The target is a putative pre-16S rRNA nuclease.

Target sequence: MKFQQIETPIEDSLKGLKANPNIKFLCLDVGKKKIGIATGCFNLAISIPYKVIRNQGREKNVNVIMDICKKIRAENIVIGIPLRDSELETSAQYIIKFAEQLSLSRAKIYFQDESFSSCSAADLLQNTGLSRKKKDSIDDAVAASIILTNFFHRVKNLINT

Starting minibinder sequence: DREERAAAFYRSLSEERRGKLLLLAARYVESGDEEEFRRRAREFLAGNEGGEELIEFFFELRQ

A model of the two together, with the target as the first chain:
Amino acid sequence: MKFQQIETPIEDSLKGLKANPNIKFLCLDVGKKKIGIATGCFNLAISIPYKVIRNQGREKNVNVIMDICKKIRAENIVIGIPLRDSELETSAQYIIKFAEQLSLSRAKIYFQDESFSSCSAADLLQNTGLSRKKKDSIDDAVAASIILTNFFHRVKNLINT
Amino acid sequence: DREERAAAFYRSLSEERRGKLLLLAARYVESGDEEEFRRRAREFLAGNEGGEELIEFFFELRQ
């Protein structure tokens, strides 16, 4: 099971997160043409848009992501993945192979299932009354920040269990 | 402490206001215009010390 072998079990990270809650996370929204990137702090459950990069193929993207991790000292990477959408199984397989290459570094990898999320980037932008433009790279980075926020919420619920 | 005030202020924002702040941050990501982001964010968050600290924490997360 490649997926489970790539992902760091969140239980293994809980002690570290409790001991140093200011640990930085990076989050990726991997699209066909662009990758949205967000950064966040687990303790404060704050996530923000960081960057959008062009999808330049798996090897180049991994190098760019690892350079960002080094720059901001983030050792944890969350990757959004549409696990429950059978029509997107090919996209999920691509994301898994991309994560596999990232996992060869020292970064800890986590997946956030974004199938049927109730709080999507489109929903958030619609609630603000702000227009959204097709191919606006801003939406990709906002999507990544929402994924990371949802991940922080899930992890905090696990800690409280 | 400074980080806790920023977090408390962030949690106090409505979903709509958090969305607006994320949009401003995303505009900064595209433009690189720090002065414009700070101006718009301050105007949006006016009169709240937690707001100023949230703006500074935004830049700290990027470093």

All structures and binding outcomes here are computed predictions, not measurements.

## Candidate 1

Mutating the binder's glutamate 3 to alanine and arginine 11 to tyrosine seems, in the prediction, to help binding. Both sit in helix 1, where the old side chains only graze target Leu44. Ala3 stays peripheral, but Tyr11 lies against target Ala45 and hydrogen-bonds to its backbone. A ring with a polar tip plausibly suits this strand, which offers both nonpolar surface and backbone partners, though neither mutation is tested alone. Both carry forward.

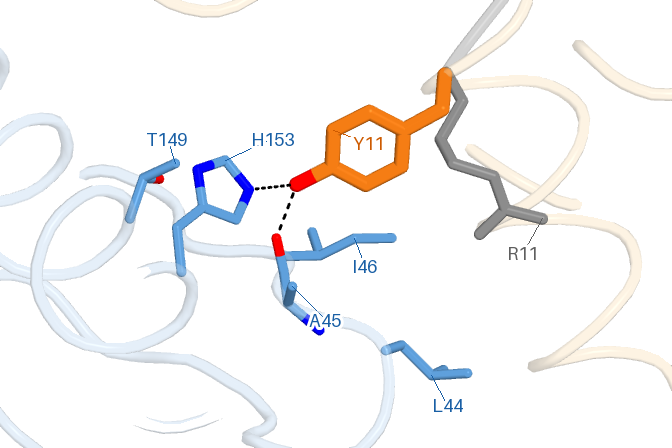
Arginine 11 to tyrosine near target Leu44, Ala45 and Ile46, with the old side chain gray, the new one orange and target residues blue. Here and below, any dashes link polar atoms that lie close in one sampled model; the description keeps to bonds found in a majority of the models.

## Candidate 2

With leucine 22 to alanine, glutamate 60 to lysine and arginine 62 to tyrosine, predicted recognition of the target is much poorer. In helix 4, Tyr62 gains contact with target Thr39 but loses the arginine's hydrogen bond to the backbone of target Tyr50. Lys60 keeps a backbone hydrogen bond to target Lys24 while putting a positive charge near it. Ala22 meets target Pro49, but binder Ala25 leaves it. The cause is unresolved, and the running best stands.

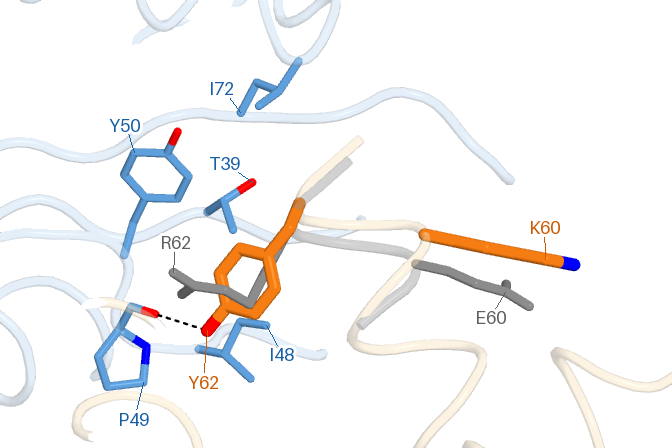
Arginine 62 to tyrosine and glutamate 60 to lysine, with target Thr39, Ile48, Pro49 and Tyr50.

## Candidate 3

The binder takes glutamate 4 to leucine and glutamine 63 to phenylalanine, and predicted binding declines steeply. Position 4 remains at the fringe of target Leu44. The terminal residue loses its backbone hydrogen bond to target Lys24, and Phe63 only brushes that lysine and target Lys71 and Arg73. Both mutations may add hydrophobic surface without burying it. Neither is kept.

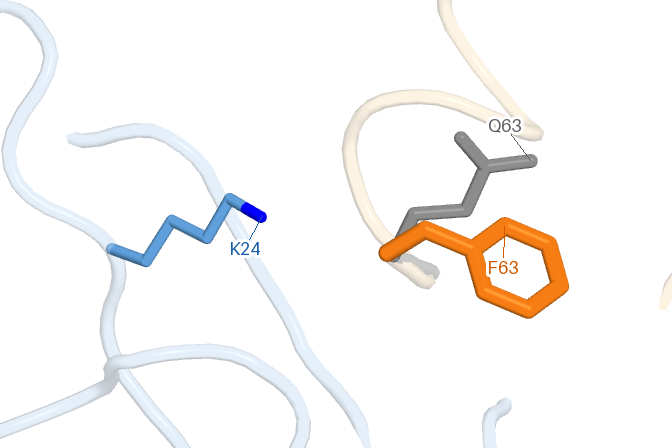
Glutamine 63 to phenylalanine beside target Lys24.

## Candidate 4

With alanine 7 to leucine and arginine 62 to leucine, the binder's predicted hold loosens greatly. The complex cannot be placed reliably, so the new contacts are unknown. In the running best, Ala7 fits against target Leu44 and Ile46, where leucine may be too large, and Arg62 makes backbone hydrogen bonds that leucine's side chain cannot. Both mutations are dropped.

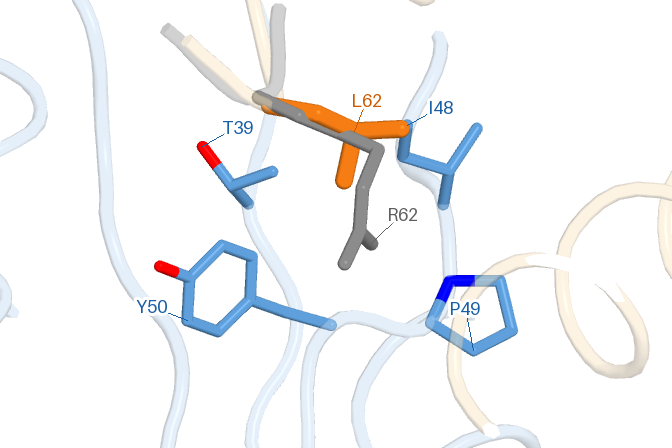
Arginine 62 to leucine, with target Thr39, Ile48, Pro49 and Tyr50.

## Candidate 5

Carrying alanine 7 to serine, tyrosine 10 to histidine and leucine 23 to alanine, the binder is predicted to underperform the running best. Ser7 adds a hydrogen bond to the backbone of target Leu44 but no longer rests on target Ile46, while His10 still does. In helix 2, Ala23 gives up the leucine's packing against target Leu124 and Leu125. Reduced nonpolar coverage is a likely cost, and the set is discarded.

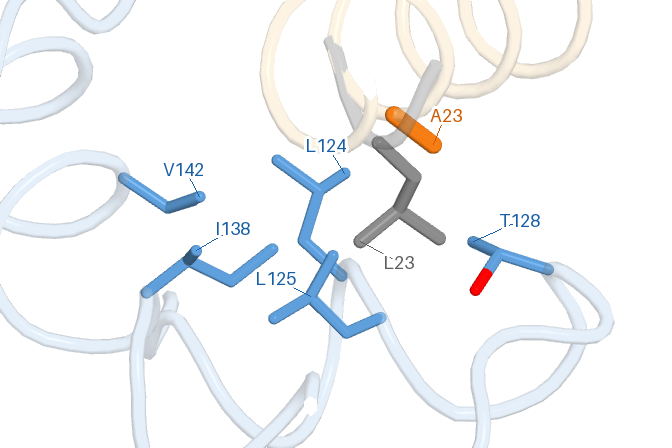
Leucine 23 to alanine, with target Leu124, Leu125 and Thr128.

## Candidate 6

Glycine 19 to leucine, together with arginine 62 to phenylalanine, appears to help predicted binding. Gly19 hardly reaches the target, whereas Leu19 settles against target Leu125, Thr128 and Leu130. Leucine also favors a helix more than glycine does, which may steady helix 2. Phe62 retains contact with target Ile48 but forfeits the arginine's backbone hydrogen bonds. The new packing at position 19 is the likelier source of the gain, and both mutations enter the running best.

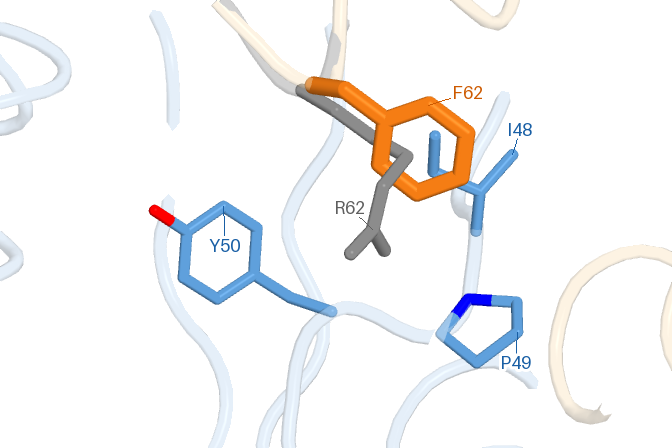
Arginine 62 to phenylalanine, with target Ile48, Pro49 and Tyr50.

## Candidate 7

In the variant with leucine 23 to arginine, valine 29 to alanine and phenylalanine 57 to leucine, modelled recognition is better. Arg23 keeps the leucine's contact with target Leu130 and adds a salt bridge to target Asp139, although it approaches the like charge of target Lys134. Its long stem and charged tip seem suited to this mixed surface. Ala29 still meets target Tyr50, and Leu57 covers target Leu44 and Ile46 while releasing Cys41. No single mutation can be credited, and all three carry forward.

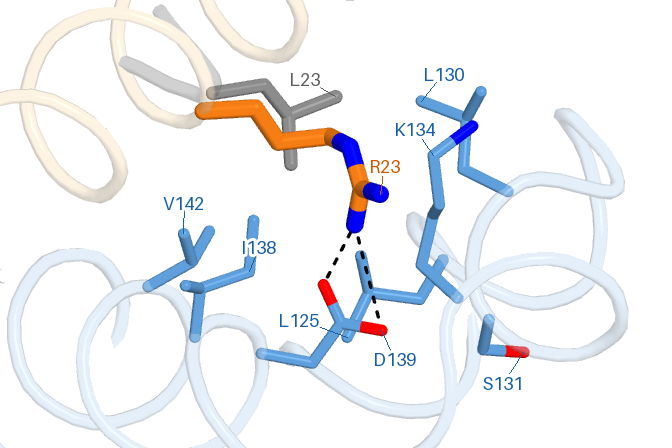
Leucine 23 to arginine, with target Leu130, Lys134 and Asp139.

## Candidate 8

The mutations are arginine 17 to lysine and glutamate 30 to valine, and predicted binding is essentially unchanged. Position 17 has no lasting target contact with either side chain, and position 30 only skims target Ile138 before and after. Both appear to lie outside the core of the interface. The running best stays.

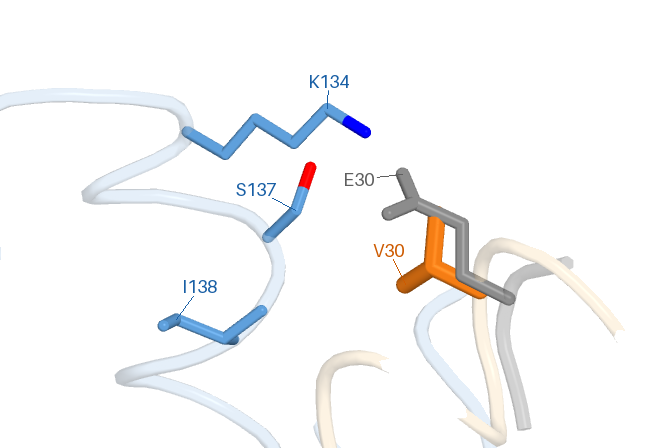
Glutamate 30 to valine, with target Lys134, Ser137 and Ile138.

## Candidate 9

With tyrosine 10 to phenylalanine, alanine 46 to glycine and leucine 61 to proline, the modelled grip weakens sharply. Phe10 preserves contact with target Ile46, and binder position 46 lies in a loop without steady target contact. Pro61 keeps target Ile48 but loses Ile46, while binder Leu57 leaves target Leu44 and binder Phe62 leaves target Tyr50. Proline lacks the amide hydrogen that a helix needs, so it may distort the end of helix 4. Nothing is retained.

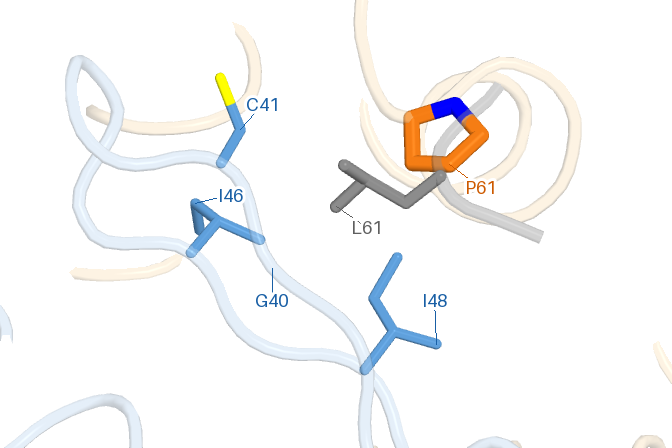
Leucine 61 to proline, with target Gly40, Cys41, Ile46 and Ile48.

## Candidate 10

Given glycine 50 to alanine, glycine 51 to valine and phenylalanine 62 to arginine, the binder is predicted to perform like the running best. Binder positions 50 and 51 make no persistent contact. Arg62 covers target Ile48 and Tyr50, as Phe62 does in the running best, and restores hydrogen bonds to the backbone of target Pro49 and Tyr50. Those bonds bring no evident net gain, so either residue seems workable. The running best is unchanged.

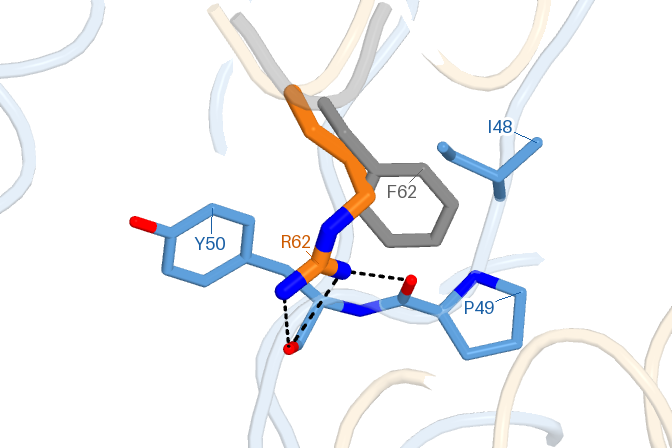
Phenylalanine 62 to arginine, with target Ile48, Pro49 and Tyr50.

## Candidate 11

Combining arginine 17 to lysine, glutamate 30 to valine and leucine 61 to proline seems to hurt predicted binding badly. This is candidate 8 plus the proline, which singles out that mutation. Pro61 loses target Ile46 and only grazes Ile48, and its binder neighbors Leu57 and Phe62 again shed contacts. Val30 now reaches target Val52 and Ile138, but that does not compensate. The set is dropped.

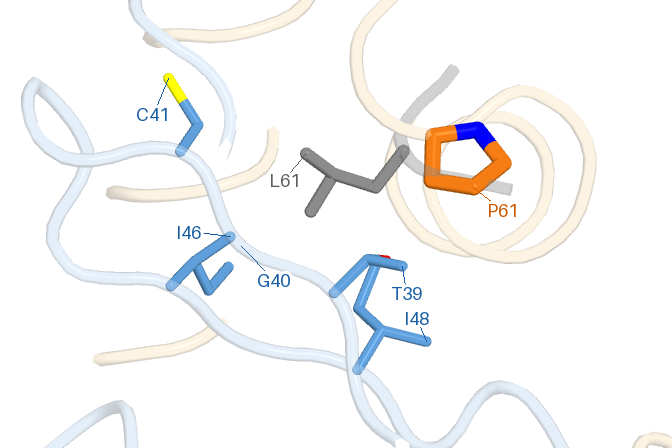
Leucine 61 to proline, with target Thr39, Ile46 and Ile48.

## Candidate 12

In the lysine 20 to arginine and glutamate 30 to valine variant, predicted recognition is intact, at about the same level. Neither new side chain holds a steady contact, and the old ones offered little or none. These helix 2 positions seem tolerant of the swaps, which are not adopted.

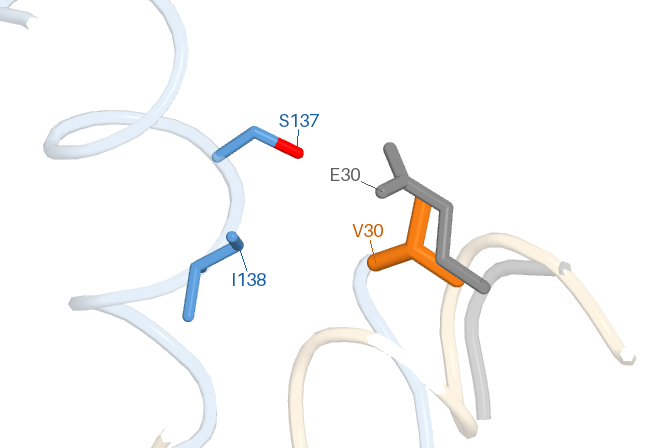
Glutamate 30 to valine, with target Ser137 and Ile138.

## Candidate 13

The binder receives arginine 27 to proline, alanine 29 to arginine and leucine 61 to methionine, and the computed outcome is a large decline. Local contacts look adequate: Pro27 still meets target Ile138, Arg29 hydrogen-bonds to target Tyr50, and Met61 retains target Ile46 and Ile48. However, binder Tyr11 and Leu57 both leave target Ile46. A proline within helix 2 may disturb the fold, though its effect is not isolated. The running best stands.

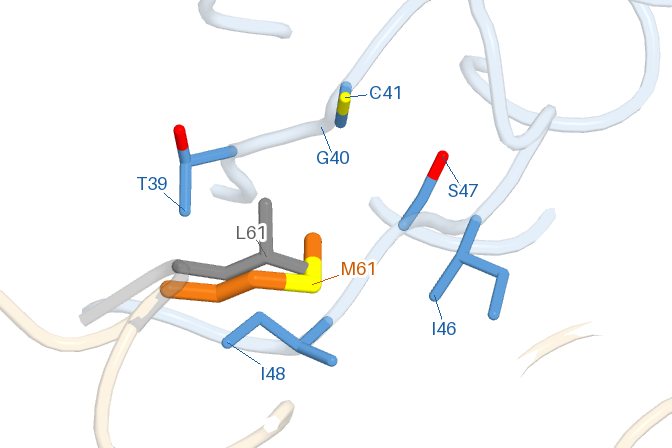
Leucine 61 to methionine, with target Gly40, Ile46 and Ile48.

## Candidate 14

With tyrosine 10 to phenylalanine and leucine 61 to proline, the predicted hold is far looser. Phe10 sits on target Ile46 just as the tyrosine does, while Pro61 again loses that residue. This echoes candidate 9 without the loop mutation and points mainly to the proline. Both are set aside.

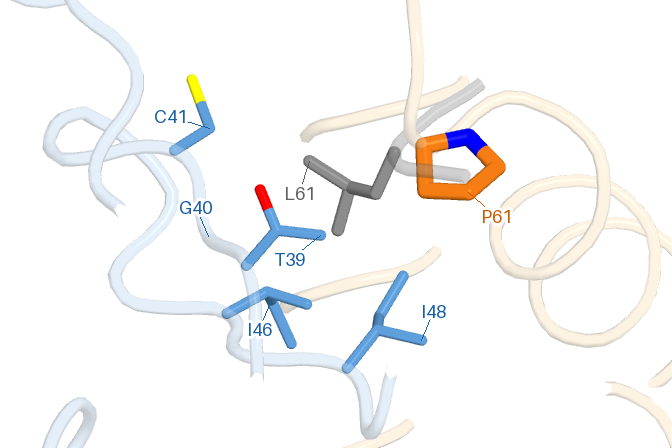
Leucine 61 to proline, with target Cys41, Ile46 and Ile48.

## Candidate 15

Assessed with alanine 7 to valine, glutamate 15 to tryptophan and leucine 22 to tryptophan, the binder falls far below the running best in predicted binding. Val7 keeps the alanine's partners, but the binder shifts position. Trp15 reaches target Pro49, Leu124 and Val142, while Trp22 trades target Pro49 for Ile138 and a hydrogen bond to the Tyr50 backbone. Binder Tyr11 loses its packing against target Ala45 and His153. The added bulk probably displaces a better fit, and none of it is kept.

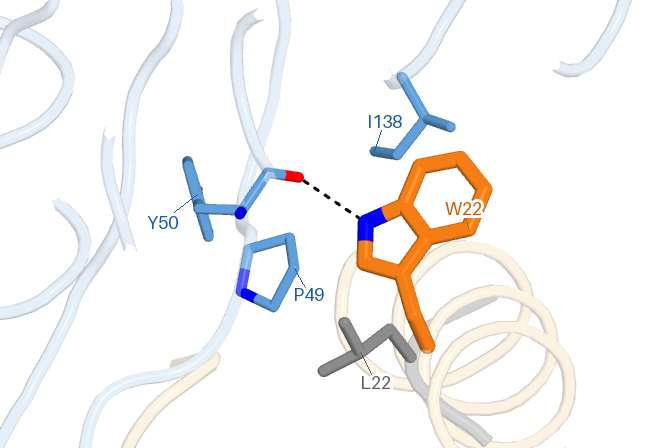
Leucine 22 to tryptophan, with target Pro49, Tyr50 and Ile138 and the old binder overlaid on the new pose.

## Candidate 16

Pairing glutamate 30 to valine with leucine 61 to proline appears very harmful to predicted binding. Val30 contacts target Val52 and Ile138, and Pro61 keeps only target Ile48. Since the valine is tolerated in candidates 8 and 12, the proline is again the probable cause. The running best remains.

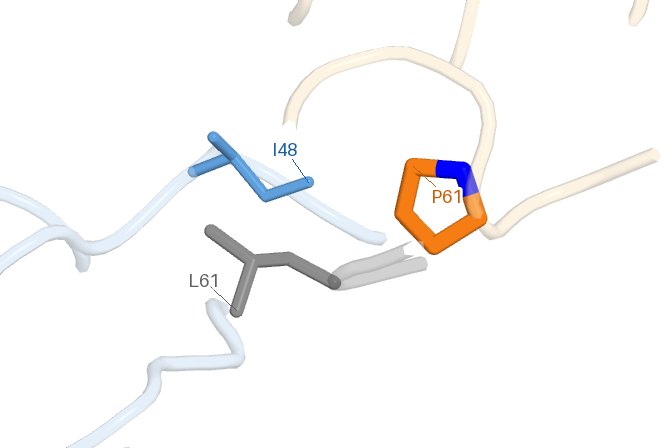
Leucine 61 to proline beside target Ile48, with the old binder overlaid on the new pose.

## Candidate 17

In the variant with leucine 19 to histidine, phenylalanine 58 to arginine and leucine 61 to tyrosine, computed recognition is much poorer. His19 loses target Leu125 and Thr128, keeping Leu124 and reaching Ile146. Arg58 still meets target Ile48 but brings a charge to that nonpolar patch. Tyr61 leaves target Ile46 and Ile48 for Leu44 and a backbone hydrogen bond to Lys24. Each mutation plausibly weakens a hydrophobic contact, and all are discarded.

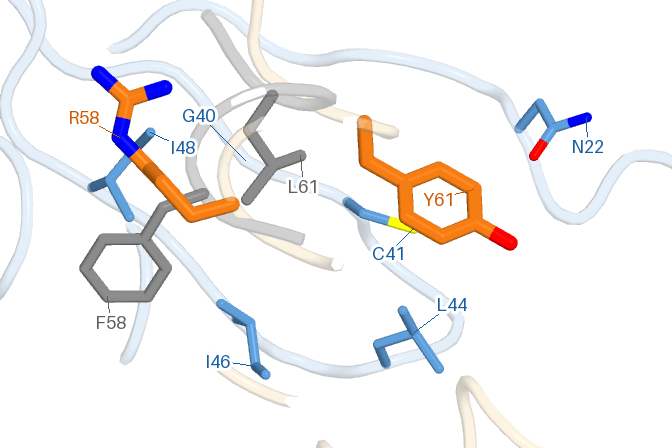
Leucine 61 to tyrosine and phenylalanine 58 to arginine, with target Leu44, Ile46 and Ile48.

## What the predictions favor

The best design overall is candidate 7, which includes the mutations of candidates 1 and 6. It is predicted to bind far better than the starting design, with a confidently modelled interface.

Final sequence: DRAERAAAFYYSLSEERRLKLLRLAARYAESGDEEEFRRRAREFLAGNEGGEELIELFFELFQ

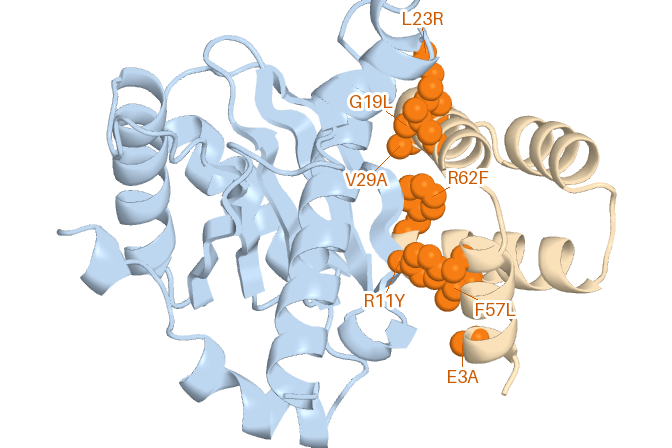
The final complex, with the target pale blue, the binder pale orange and side chains that differ from the start as orange spheres.

The predictions favor close, mostly nonpolar coverage of the target from Leu44 to Tyr50. Binder helix 1 supplies a small Ala7 and aromatic Tyr10 and Tyr11, the latter also hydrogen-bonding to the target backbone. Helix 4 supplies Leu57, Phe58 and Leu61, with phenylalanine or arginine at 62. The case for retaining Leu61 is strongest against proline, as its other replacements come with confounding mutations.

In binder helix 2, the favored residues are leucine at 19 against target Leu124, Leu125 and Thr128, Leu22 and Ala26 against target Pro49, and arginine at 23 reaching target Asp139. Binder positions 17, 20, 30, 50 and 51 tolerate the swaps tried, without benefit.

The predictions argue against proline in the contacting helices and, less firmly, against enlarging binder positions 7, 15 and 22, shortening 23, or placing polar residues at 19, 58 and 61. New contacts do not appear to pay when they cost the existing fit around target Ile46 and Ile48.